The target is the phytocyanin domain of early nodulin-like protein 1 from Oryza sativa subsp. japonica.

Target sequence: YVFYAGGRDGWVVDPAESFNYWAERNRFQVNDTIVFLHDDEVGGSVLQVTEGDFDTCSTGNPVQRLEDVAAGRSVFRFDRSGPFFFISGDEDRCQKGQKLYIIVMA

Starting antibody Fv, with each chain numbered sequentially: VH: QVQLQESGPGLVKPSQTLSLTCSFSGFSSPPSAISMGWIRQPSGKGLEWLAHITARDKKFYNPSLKSRLTISKDTSKNQVSLKITSVTAADTAVYFCAHENDDFLSLDYWGQGTLVTVSS VL: DIQMTQSTSSLSASVGDRVTITCRASQSISGDLNWYQQKPGKAVKLLIYYASNLQSGVPSRFSGSGSGTDYTLTISSLQQEDFATYFCQQDFSQSWTFGQGTKLEIK

The two are predicted to dock like this:
């Protein structure tokens, strides 16, 4: 499946449905894809990080910066089960809740 | 069960404002979190997107019609509305509302449509 | 705006045929392409989202494929109820556009 985090509003600080609740009500499996839409010109980047950097909103040493497939869009395919941690590339936005924790099932 | 019902005037005179309402029910999401679009189809022709409104009340309009369109959401009435100003015969069409699934970003439920004729 | 072209406006086929309907975007849309079915007197039905994902309740004889600018809808064994008009739609941009439709008729 292909899921859009934050829906049409995209990767924002204050989504209509919190990223935590959204992640909990969905079931993610290996080979599923998640898409982040960036809907402003300043655009928050999406970083995959470790659990520690997720907890501290540390942006300096990410596991990877998600590639922008096209302007305003980042795509990630789950190639393994287990936890994945995504934060805003802007520490202030991350501190304000622009972060997403996903557990992927086998 | 999800239900969408368009409501409109049937007949509108040129230069007037066309007002359309989409009543929705049966979604598990709160009414404020509903995302909805408007699409029209002139007789024997294809589909033309007009506008849509997101869960956060962000509004998008077809650029060719933008100055004439206003979309709004009334969560207390479970309705999404579209207004089209200064109508002409070219606005004669069947008008559909369609729900956008916020997880997959596709138009997963459509109303049956309502015919609007612009005639003097 | 991103133009969506369905080069075939009408296609004749028989029950049991394999049918392929094509859709071309004027620029890459990165798989943000949906397929819809329209029958007279019925609500439009979503078939495929994000190029290849089958909508719940849609028969498995429907499949989608493609990437970049070129996309296809395939019906592996045509049934009587599949005679309809099929539209592709991009939602890659905030200005959604539809193809002009392909009418599938009984041969």
């Amino acid at each position: 499946y292909v899921f859009y985090a934050g829906g049409r509003d995209g990767w924002v600080v204050d989504p209509a449905e919190s990223f935590n609740y959204w992640a909990e009500r969905n079931r993610f499996q290996v080979n599923d894809t998640i898409v982040f839409l960036h809907d402003d010109e300043v655009g928050g980047s999406v970083l995959q990080v470790t659990e520690g950097d997720f907890d501290t909103c540390s942006t300096g040493n990410p596991v990877q910066r998600l590639e922008d497939v096209a302007a305003g869009r980042s795509v990630f395919r789950f190639d393994r089960s287990g936890p994945f941690f995504f934060i805003s590339g802007d520490e202030d936005r991350c501190q304000k809740g622009q972060k997403l924790y996903i557990i992927v099932m086998a | 069960q999800v239900q969408l019902q368009e409501s409109g005037p049937g007949l509108v005179k040129p230069s007037q404002t066309l007002s359309l309402t989409c009543s929705f029910s049966g979604f598990s999401s709160p009414p404020s979190a509903i995302s909805m679009g408007w699409i029209r189809q002139p007789s024997g022709k294809g589909l033309e997107w007009l506008a849509h409104i997101t869960a956060r009340d962000k509004k998008f309009y077809n650029p060719s019609l933008k100055s004439r369109l206003t979309i709004s959401k009334d969560t207390s009435k479970n309705q999404v509305s579209l207004k089209i100003t200064s109508v002409t015969a070219a606005d004669t069409a069947v008008y559909f509302c369609a729900h956008e699934n916020d997880d997959f970003l596709s138009l997963d439920y459509w109303g049956q449509g309502t015919l609007v004729t612009v005639s003097s | 705006d991103i133009q969506m072209t369905q080069s075939t406006s009408s296609l004749s086929a028989s029950v049991g045929d394999r049918v392929t309907i094509t859709c071309r975007a004027s620029q890459s849309i990165s798989g943000d392409l949906n397929w819809y079915q329209q029958k007279p007197g019925k609500a439009v039905k979503l078939l495929i989202y994000y190029a290849s994902n089958l909508q719940s309740g849609v028969p498995s004889r429907f499949s989608g494929s493609g990437s970049g600018t070129d996309y296809t809808l395939t019906i592996s064994s045509l049934q009587q109820e599949d005679f309809a008009t099929y539209f592709c739609q991009q939602d890659f941009s905030q200005s959604w556009t539809f193809g002009q439709g392909t009418k599938l008729e009984i041969k």

Every structure and every effect on binding described here is computed rather than measured.

## Step 1: heavy-chain F104H

The swap F104H in heavy-chain CDR-H3 leaves predicted binding unchanged. The phenylalanine lies against target Y1, V2 and F3, whereas the smaller, more polar histidine only grazes target V2 and Y4. Other contacts shift in both directions, including a new hydrogen bond from the heavy-chain A55 backbone to target D9, which may offset the lost packing. The starting design remains the baseline.

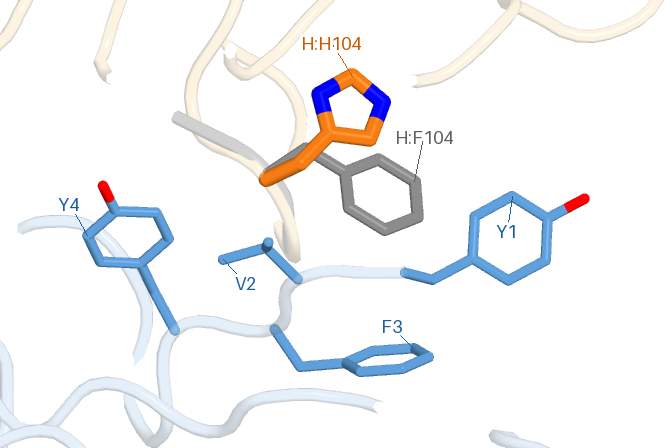
Heavy-chain F104H beside target Y1, V2, F3 and Y4, with the old side chain in gray, the new one in orange and target residues in blue. Here and below, any dashes link polar atoms that lie close in one sampled model; the discussion ignores those that don't recur across predictions.

## Step 2: light-chain Y50F

Light-chain Y50F, in CDR-L2, is predicted to diminish binding. Tyrosine rests on both V2 and Y4 of the target, but without its hydroxyl the ring keeps only V2. Heavy-chain F104 also loses touch with target V2. Two hydrogen bonds form elsewhere, apparently too little to make up for the thinner cover over this strand. Tyrosine stays.

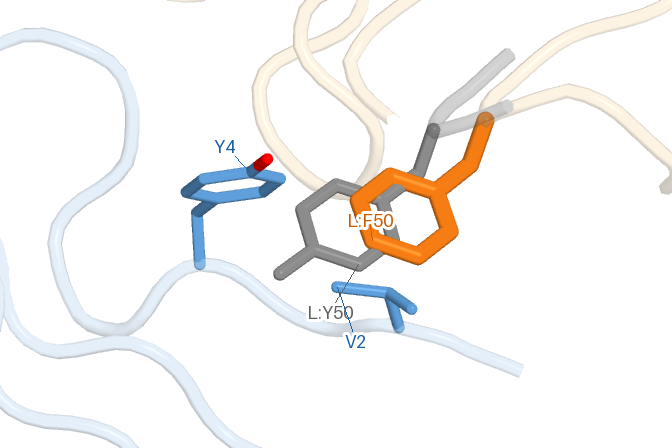
Light-chain Y50F with target V2 and Y4.

## Step 3: swaps in CDR-H2, CDR-H3 and CDR-L1

Heavy-chain K58H and D102Y, together with light-chain I29D, bring a large predicted loss. In the baseline, heavy-chain D102 sits against target G7 and hydrogen-bonds to the backbone of target R8, while the other two positions make little or no contact. The variant cannot be placed reliably on the target, so its contacts offer no explanation, and all three swaps are dropped.

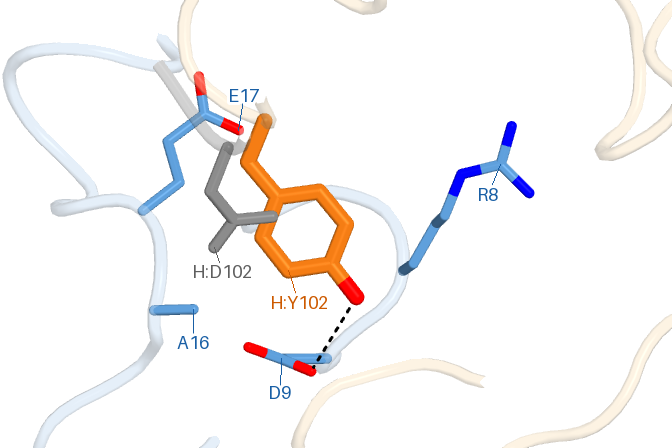
Heavy-chain D102Y near target R8, D9, A16 and E17, with the old binder laid onto the new pose.

## Step 4: heavy-chain K58N

Predicted binding is unchanged by heavy-chain K58N in CDR-H2. Lysine only brushes target D9, and the shorter asparagine forms a hydrogen bond with it. Meanwhile CDR-H3 gives up some packing against target G7 and V2, so the changes may simply cancel. The baseline keeps its lysine.

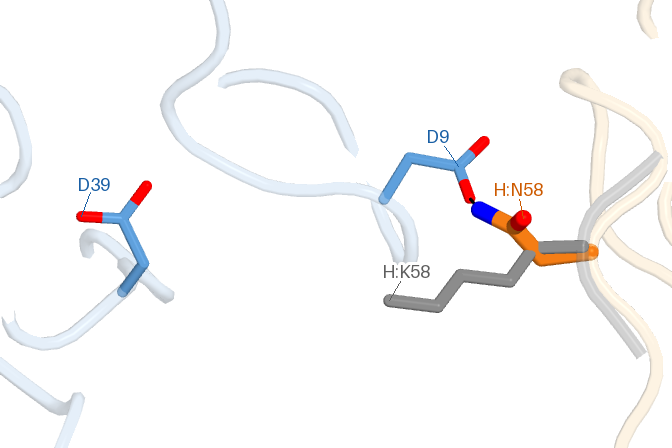
Heavy-chain K58N with target D9 and D39.

## Step 5: swaps in CDR-H2 and CDR-L3

Combining heavy-chain A55M with light-chain D91W and Q94D is predicted to be harmful. The methionine gains packing on target A16. However, light-chain W91 trades a backbone hydrogen bond and a salt bridge to target R8 for contact with target Y4, and light-chain D32 loses its hydrogen bond to that tyrosine. Light-chain D94 finds no stable partner. A bulky ring disturbing these polar contacts is a plausible cause, though no swap is isolated. None is kept.

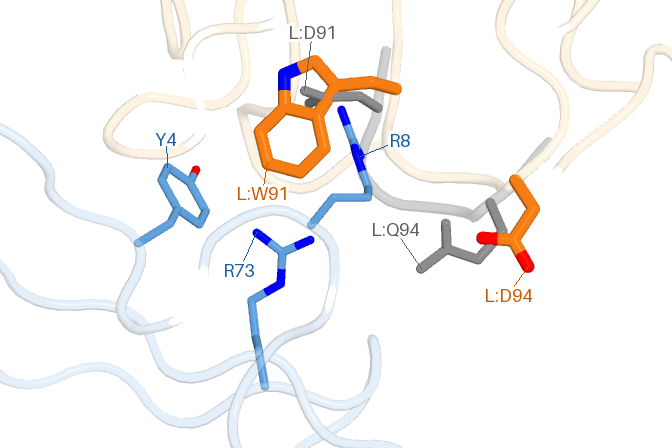
Light-chain D91W and Q94D with target Y4, R8 and R73.

## Step 6: three aromatic swaps

A variant with heavy-chain A55Y and light-chain Y49W and D91Y is inferior by the score. Before the swaps, heavy-chain A55 and the framework residue light-chain Y49 scarcely reach the target, while light-chain D91 holds target R8. The larger rings may be hard to accommodate, but the modelled complex is too uncertain to show what they do. The baseline stands.

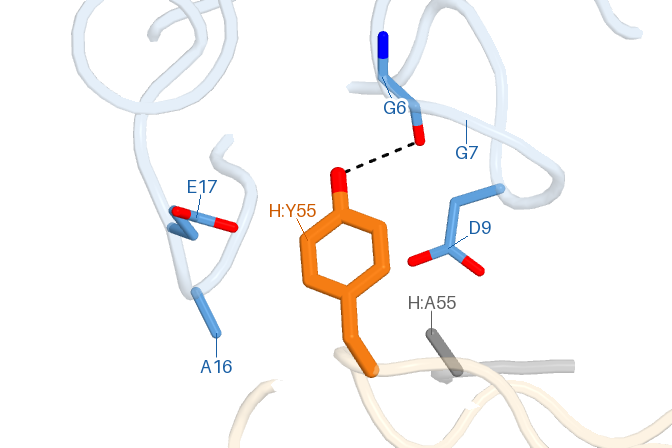
Heavy-chain A55Y near target G6, G7, D9, A16 and E17.

## Step 7: heavy-chain D103S

Heavy-chain D103S, in CDR-H3, is predicted to boost binding greatly. The aspartate forms a salt bridge with target R25 but also sits near the like charge of target E17. Serine gives up both, keeps the backbone pairing with target Y4 and the hydrogen bond to target W22, and adds one to target N26.

Next door, heavy-chain D102 now pairs backbone to backbone with target G7, although it also comes near target E17. A small, neutral hydrogen-bonding side chain probably lets the loop settle better than two adjacent acids do. This variant becomes the baseline.

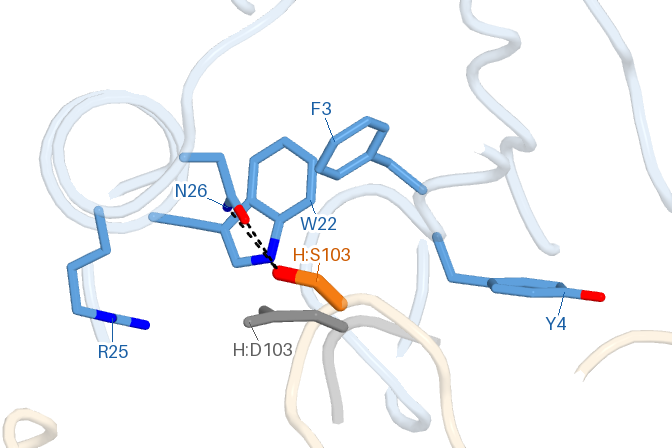
Heavy-chain D103S among target F3, Y4, W22, R25 and N26.

## Step 8: swaps in CDR-H3 and CDR-L2

With heavy-chain E100D and F104Y plus light-chain N53H, predicted binding is reduced. The shorter heavy-chain D100 retains the salt bridge to target R8 but no longer lies against it, and heavy-chain Y104 loses the close fit on target Y1, V2 and F3. Light-chain H53 picks up target Y1 and V2, while heavy-chain S103 loses its bond to target W22. Even conservative swaps can cost contacts, though their shares cannot be separated here. The set is discarded.

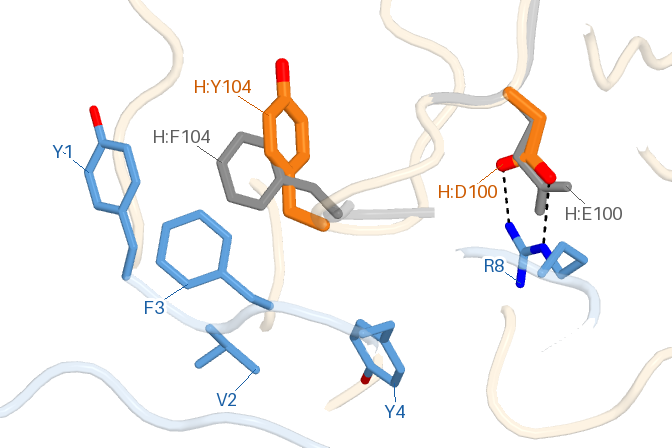
Heavy-chain F104Y and E100D with target Y1, V2, F3, Y4 and R8.

## Step 9: heavy-chain K58R

On its own, heavy-chain K58R is predicted to be harmless, with no clear gain. Arginine forms a salt bridge with target D39, where lysine made only glancing contact with target D9. Ion pairs often return little more than the cost of shedding their water, which may be the case here. The baseline does not change.

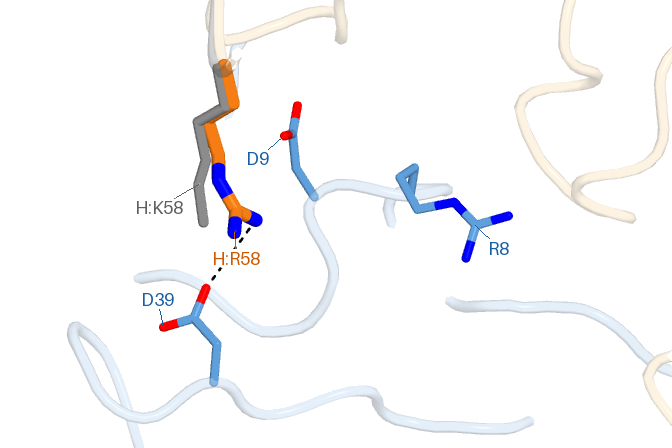
Heavy-chain K58R with target R8, D9 and D39.

## Step 10: proline, arginine and serine together

Heavy-chain A55P and K58R, joined by light-chain D91S, give a predicted gain. The proline loses alanine's backbone hydrogen bond to target D9, while the arginine now forms a salt bridge with that residue. Light-chain S91 surrenders its salt bridge to target R8 but keeps the backbone hydrogen bond, and the backbones of light-chain F92 and S93 gain bonds to target R73 and R8, respectively.

Since the arginine alone made no difference, the gain probably needs at least one of the other swaps, perhaps through a better-seated CDR-L3 or a stiffer CDR-H2. All three enter the baseline.

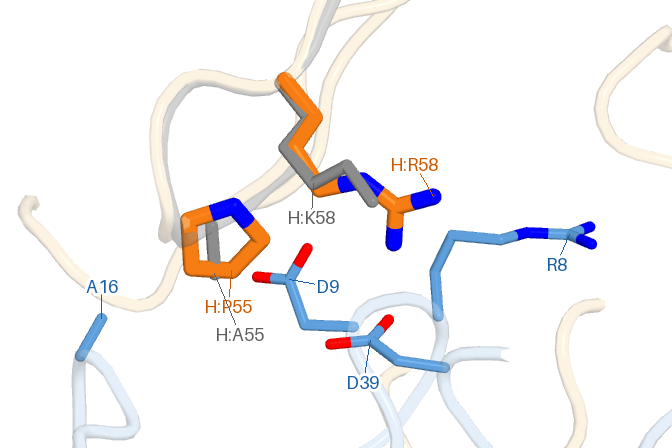
Heavy-chain K58R and A55P with target R8, D9, A16 and D39.

## Step 11: light-chain F92Q

Light-chain F92Q, in CDR-L3, makes no appreciable difference to predicted binding. Phenylalanine leans on target R73 and bonds to it through the backbone, whereas glutamine only skims target R8 and R73. Light-chain Y50 regains contact with target Y4, and heavy-chain D102 is no longer close to target E17, which may compensate. Phenylalanine is retained.

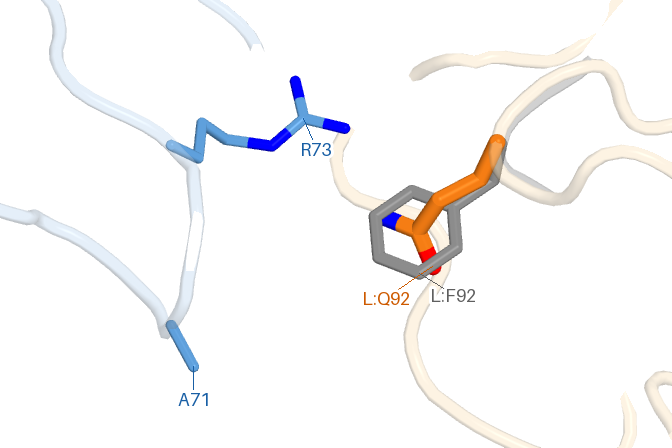
Light-chain F92Q with target A71 and R73.

## Step 12: heavy-chain S103F

The heavy-chain swap S103F reduces predicted binding. The backbone pairing with target Y4 survives, and the ring touches target F3, W22, R25 and N26. However, serine's hydrogen bonds to target W22 and N26 disappear, and heavy-chain F104 slips off target V2. This site seems to value a small polar group above added contact area, so serine stays.

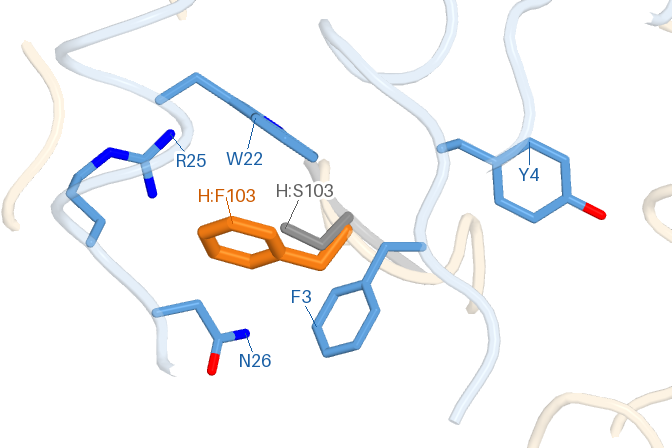
Heavy-chain S103F among target F3, Y4, W22, R25 and N26.

## Step 13: heavy-chain D102I

Heavy-chain D102I is far inferior by the score. In this baseline the aspartate forms a salt bridge with target R25, and its backbone hydrogen-bonds to target G7 and W22. Isoleucine replaces all of that with packing against target W22. The polar network appears to be worth much more than relief from the nearby charge of target E17, and the swap is rejected.

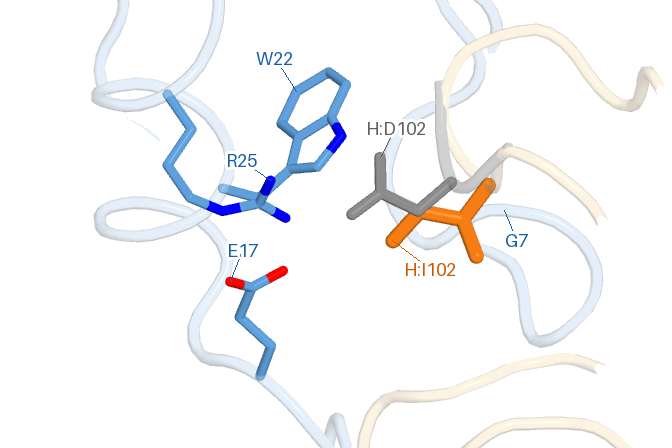
Heavy-chain D102I with target G7, E17, W22 and R25.

## Step 14: light-chain Y50F in a different background

Applied to the current baseline, light-chain Y50F leaves predicted binding about the same. Here both rings contact only target V2, so unlike in step 2 there is no packing on target Y4 to lose. That may explain why one swap has two outcomes. Elsewhere a salt bridge to target D39 appears and one to target R73 goes. Tyrosine remains in the baseline.

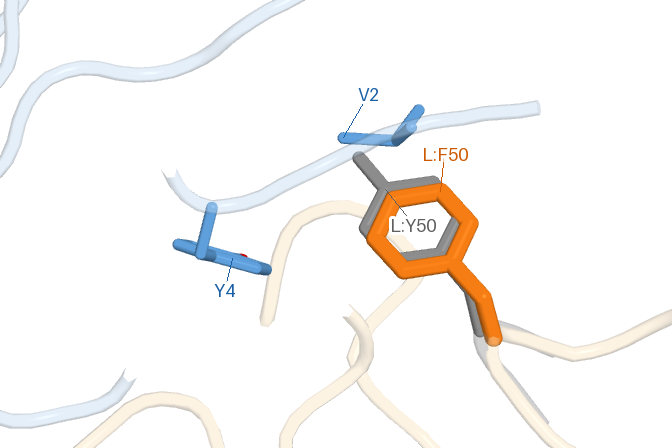
Light-chain Y50F beside target V2 and Y4.

## Step 15: heavy-chain A33H

In CDR-H1, heavy-chain A33H is predicted to be neutral. Alanine simply touches target E17, while histidine lies against target A16 and E17 and hydrogen-bonds to both, reaching A16 at its backbone. The richer contacts do not explain the flat result, and the swap is not carried forward.

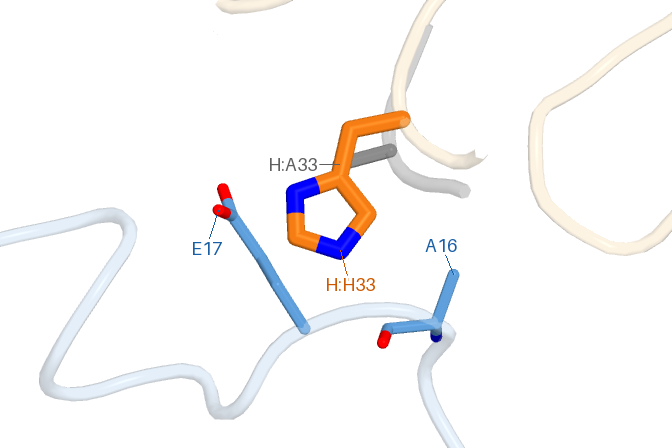
Heavy-chain A33H with target A16 and E17.

## Step 16: light-chain D32E

Light-chain D32E, in CDR-L1, is predicted to be slightly helpful. Both acids hydrogen-bond to target Y4 and form a salt bridge with target R73. Glutamate also rests against the tyrosine, and light-chain F92 gains contact with target A71. The extra methylene seems to add a little packing while preserving the polar bonds. The baseline takes this swap.

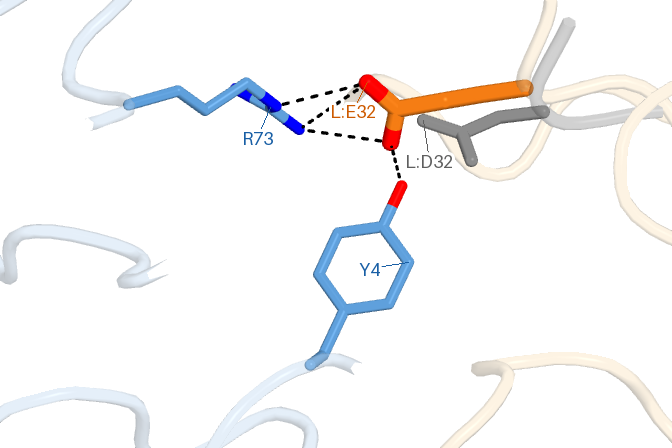
Light-chain D32E with target Y4 and R73.

## Step 17: swaps in CDR-H2, CDR-L1 and CDR-L2

Heavy-chain R58W with light-chain E32D and N53L is predicted to diminish binding sharply. Tryptophan cannot replace arginine's salt bridge to target D9 and hardly meets the surface. Light-chain D32 gives back the packing on target Y4, while light-chain L53 adds target V2 to the existing contact with target Y1. Reversing a slight gain seems insufficient for so large a drop, which casts suspicion on the two hydrophobic swaps or the combination. None is adopted.

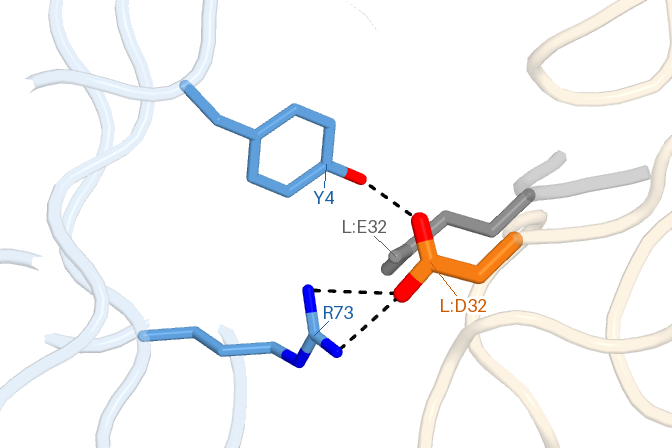
Light-chain E32D with target Y4 and R73.

## Step 18: swaps across the heavy-chain CDRs

Together, heavy-chain S28D, R58N and D102M produce a predicted loss. On the heavy chain, D28 makes no lasting contact, and N58 holds target D9 by a hydrogen bond in place of a salt bridge. The methionine lies against target G7 and R8 but lacks aspartate's bonds to target G7, W22 and R25. That echoes step 13, although the other swaps may contribute. The baseline is kept.

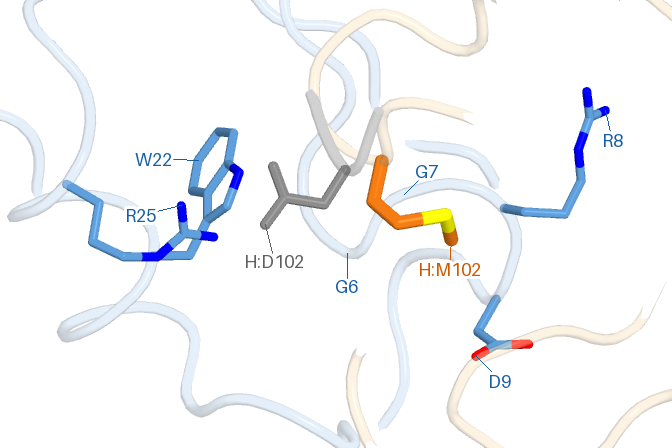
Heavy-chain D102M among target G6, G7, R8, D9, W22 and R25.

## Step 19: swaps in CDR-H1, CDR-H3 and CDR-L1

When heavy-chain S29Q and F104H accompany light-chain E32D, predicted binding is reduced. Glutamine touches target R25 without serine's hydrogen bond, and histidine again loses the packing on target Y1, V2 and F3. Light-chain D32 keeps glutamate's contacts this time, but heavy-chain S103 loses its bond to target W22 and light-chain F92 leaves target A71. Several small losses may add up, and the swaps are set aside.

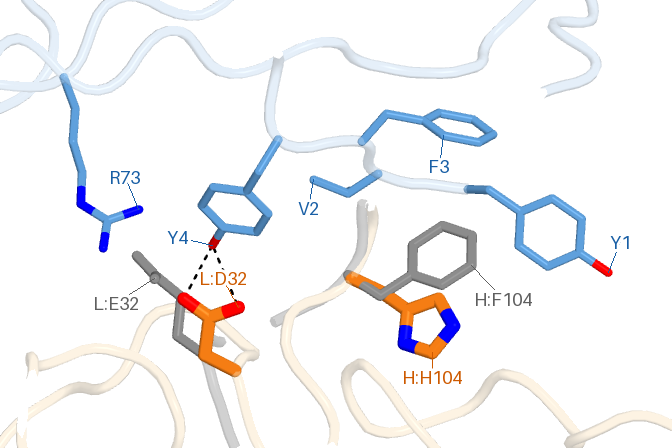
Light-chain E32D and heavy-chain F104H with target Y1, V2, F3, Y4 and R73.

## The resulting design

The best design of the series is the baseline from step 16, carrying heavy-chain A55P, K58R and D103S and light-chain D32E and D91S. Its predicted binding is greatly improved over the start, and its interface is modelled with confidence.

Its sequence: VH: QVQLQESGPGLVKPSQTLSLTCSFSGFSSPPSAISMGWIRQPSGKGLEWLAHITPRDRKFYNPSLKSRLTISKDTSKNQVSLKITSVTAADTAVYFCAHENDSFLSLDYWGQGTLVTVSS VL: DIQMTQSTSSLSASVGDRVTITCRASQSISGELNWYQQKPGKAVKLLIYYASNLQSGVPSRFSGSGSGTDYTLTISSLQQEDFATYFCQQSFSQSWTFGQGTKLEIK

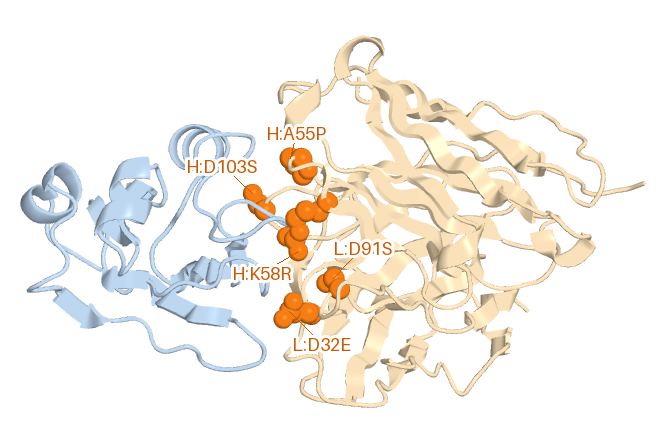
The whole final complex, with the target in pale blue, the binder in pale orange and side chains that differ from the start as orange spheres.

## What this target wants

The predictions favor an interface centered on heavy-chain CDR-H3, whose backbone pairs with target Y4 and G7. Heavy-chain 103 does best as a small, neutral serine that bonds to target W22 and N26. Heavy-chain 102 does best as aspartate, pairing with target R25. Around them, heavy-chain E100 and L105 hold target R8, and heavy-chain F104 covers the target's first three residues, although histidine there is tolerated as a lone swap.

Heavy-chain T54, R56 and R58 gather around target D9. The first two are untested, and position 58 accepts lysine, asparagine or arginine. On the light chain, the models slightly prefer glutamate to aspartate at 32 for reaching target Y4 and R73, and tyrosine is the safer choice at 50. Light-chain S91 and heavy-chain P55 are supported only as a group with heavy-chain R58.

The predictions argue against hydrophobic residues at heavy-chain 102 and against an acid or a large ring at heavy-chain 103. Aromatics at light-chain 91 and heavy-chain 58 also look unfavorable, though that evidence comes only from combined swaps. Extra contacts at heavy-chain 33 or 58 bring no predicted gain by themselves, so preserving the hydrogen bonds of CDR-H3 comes first.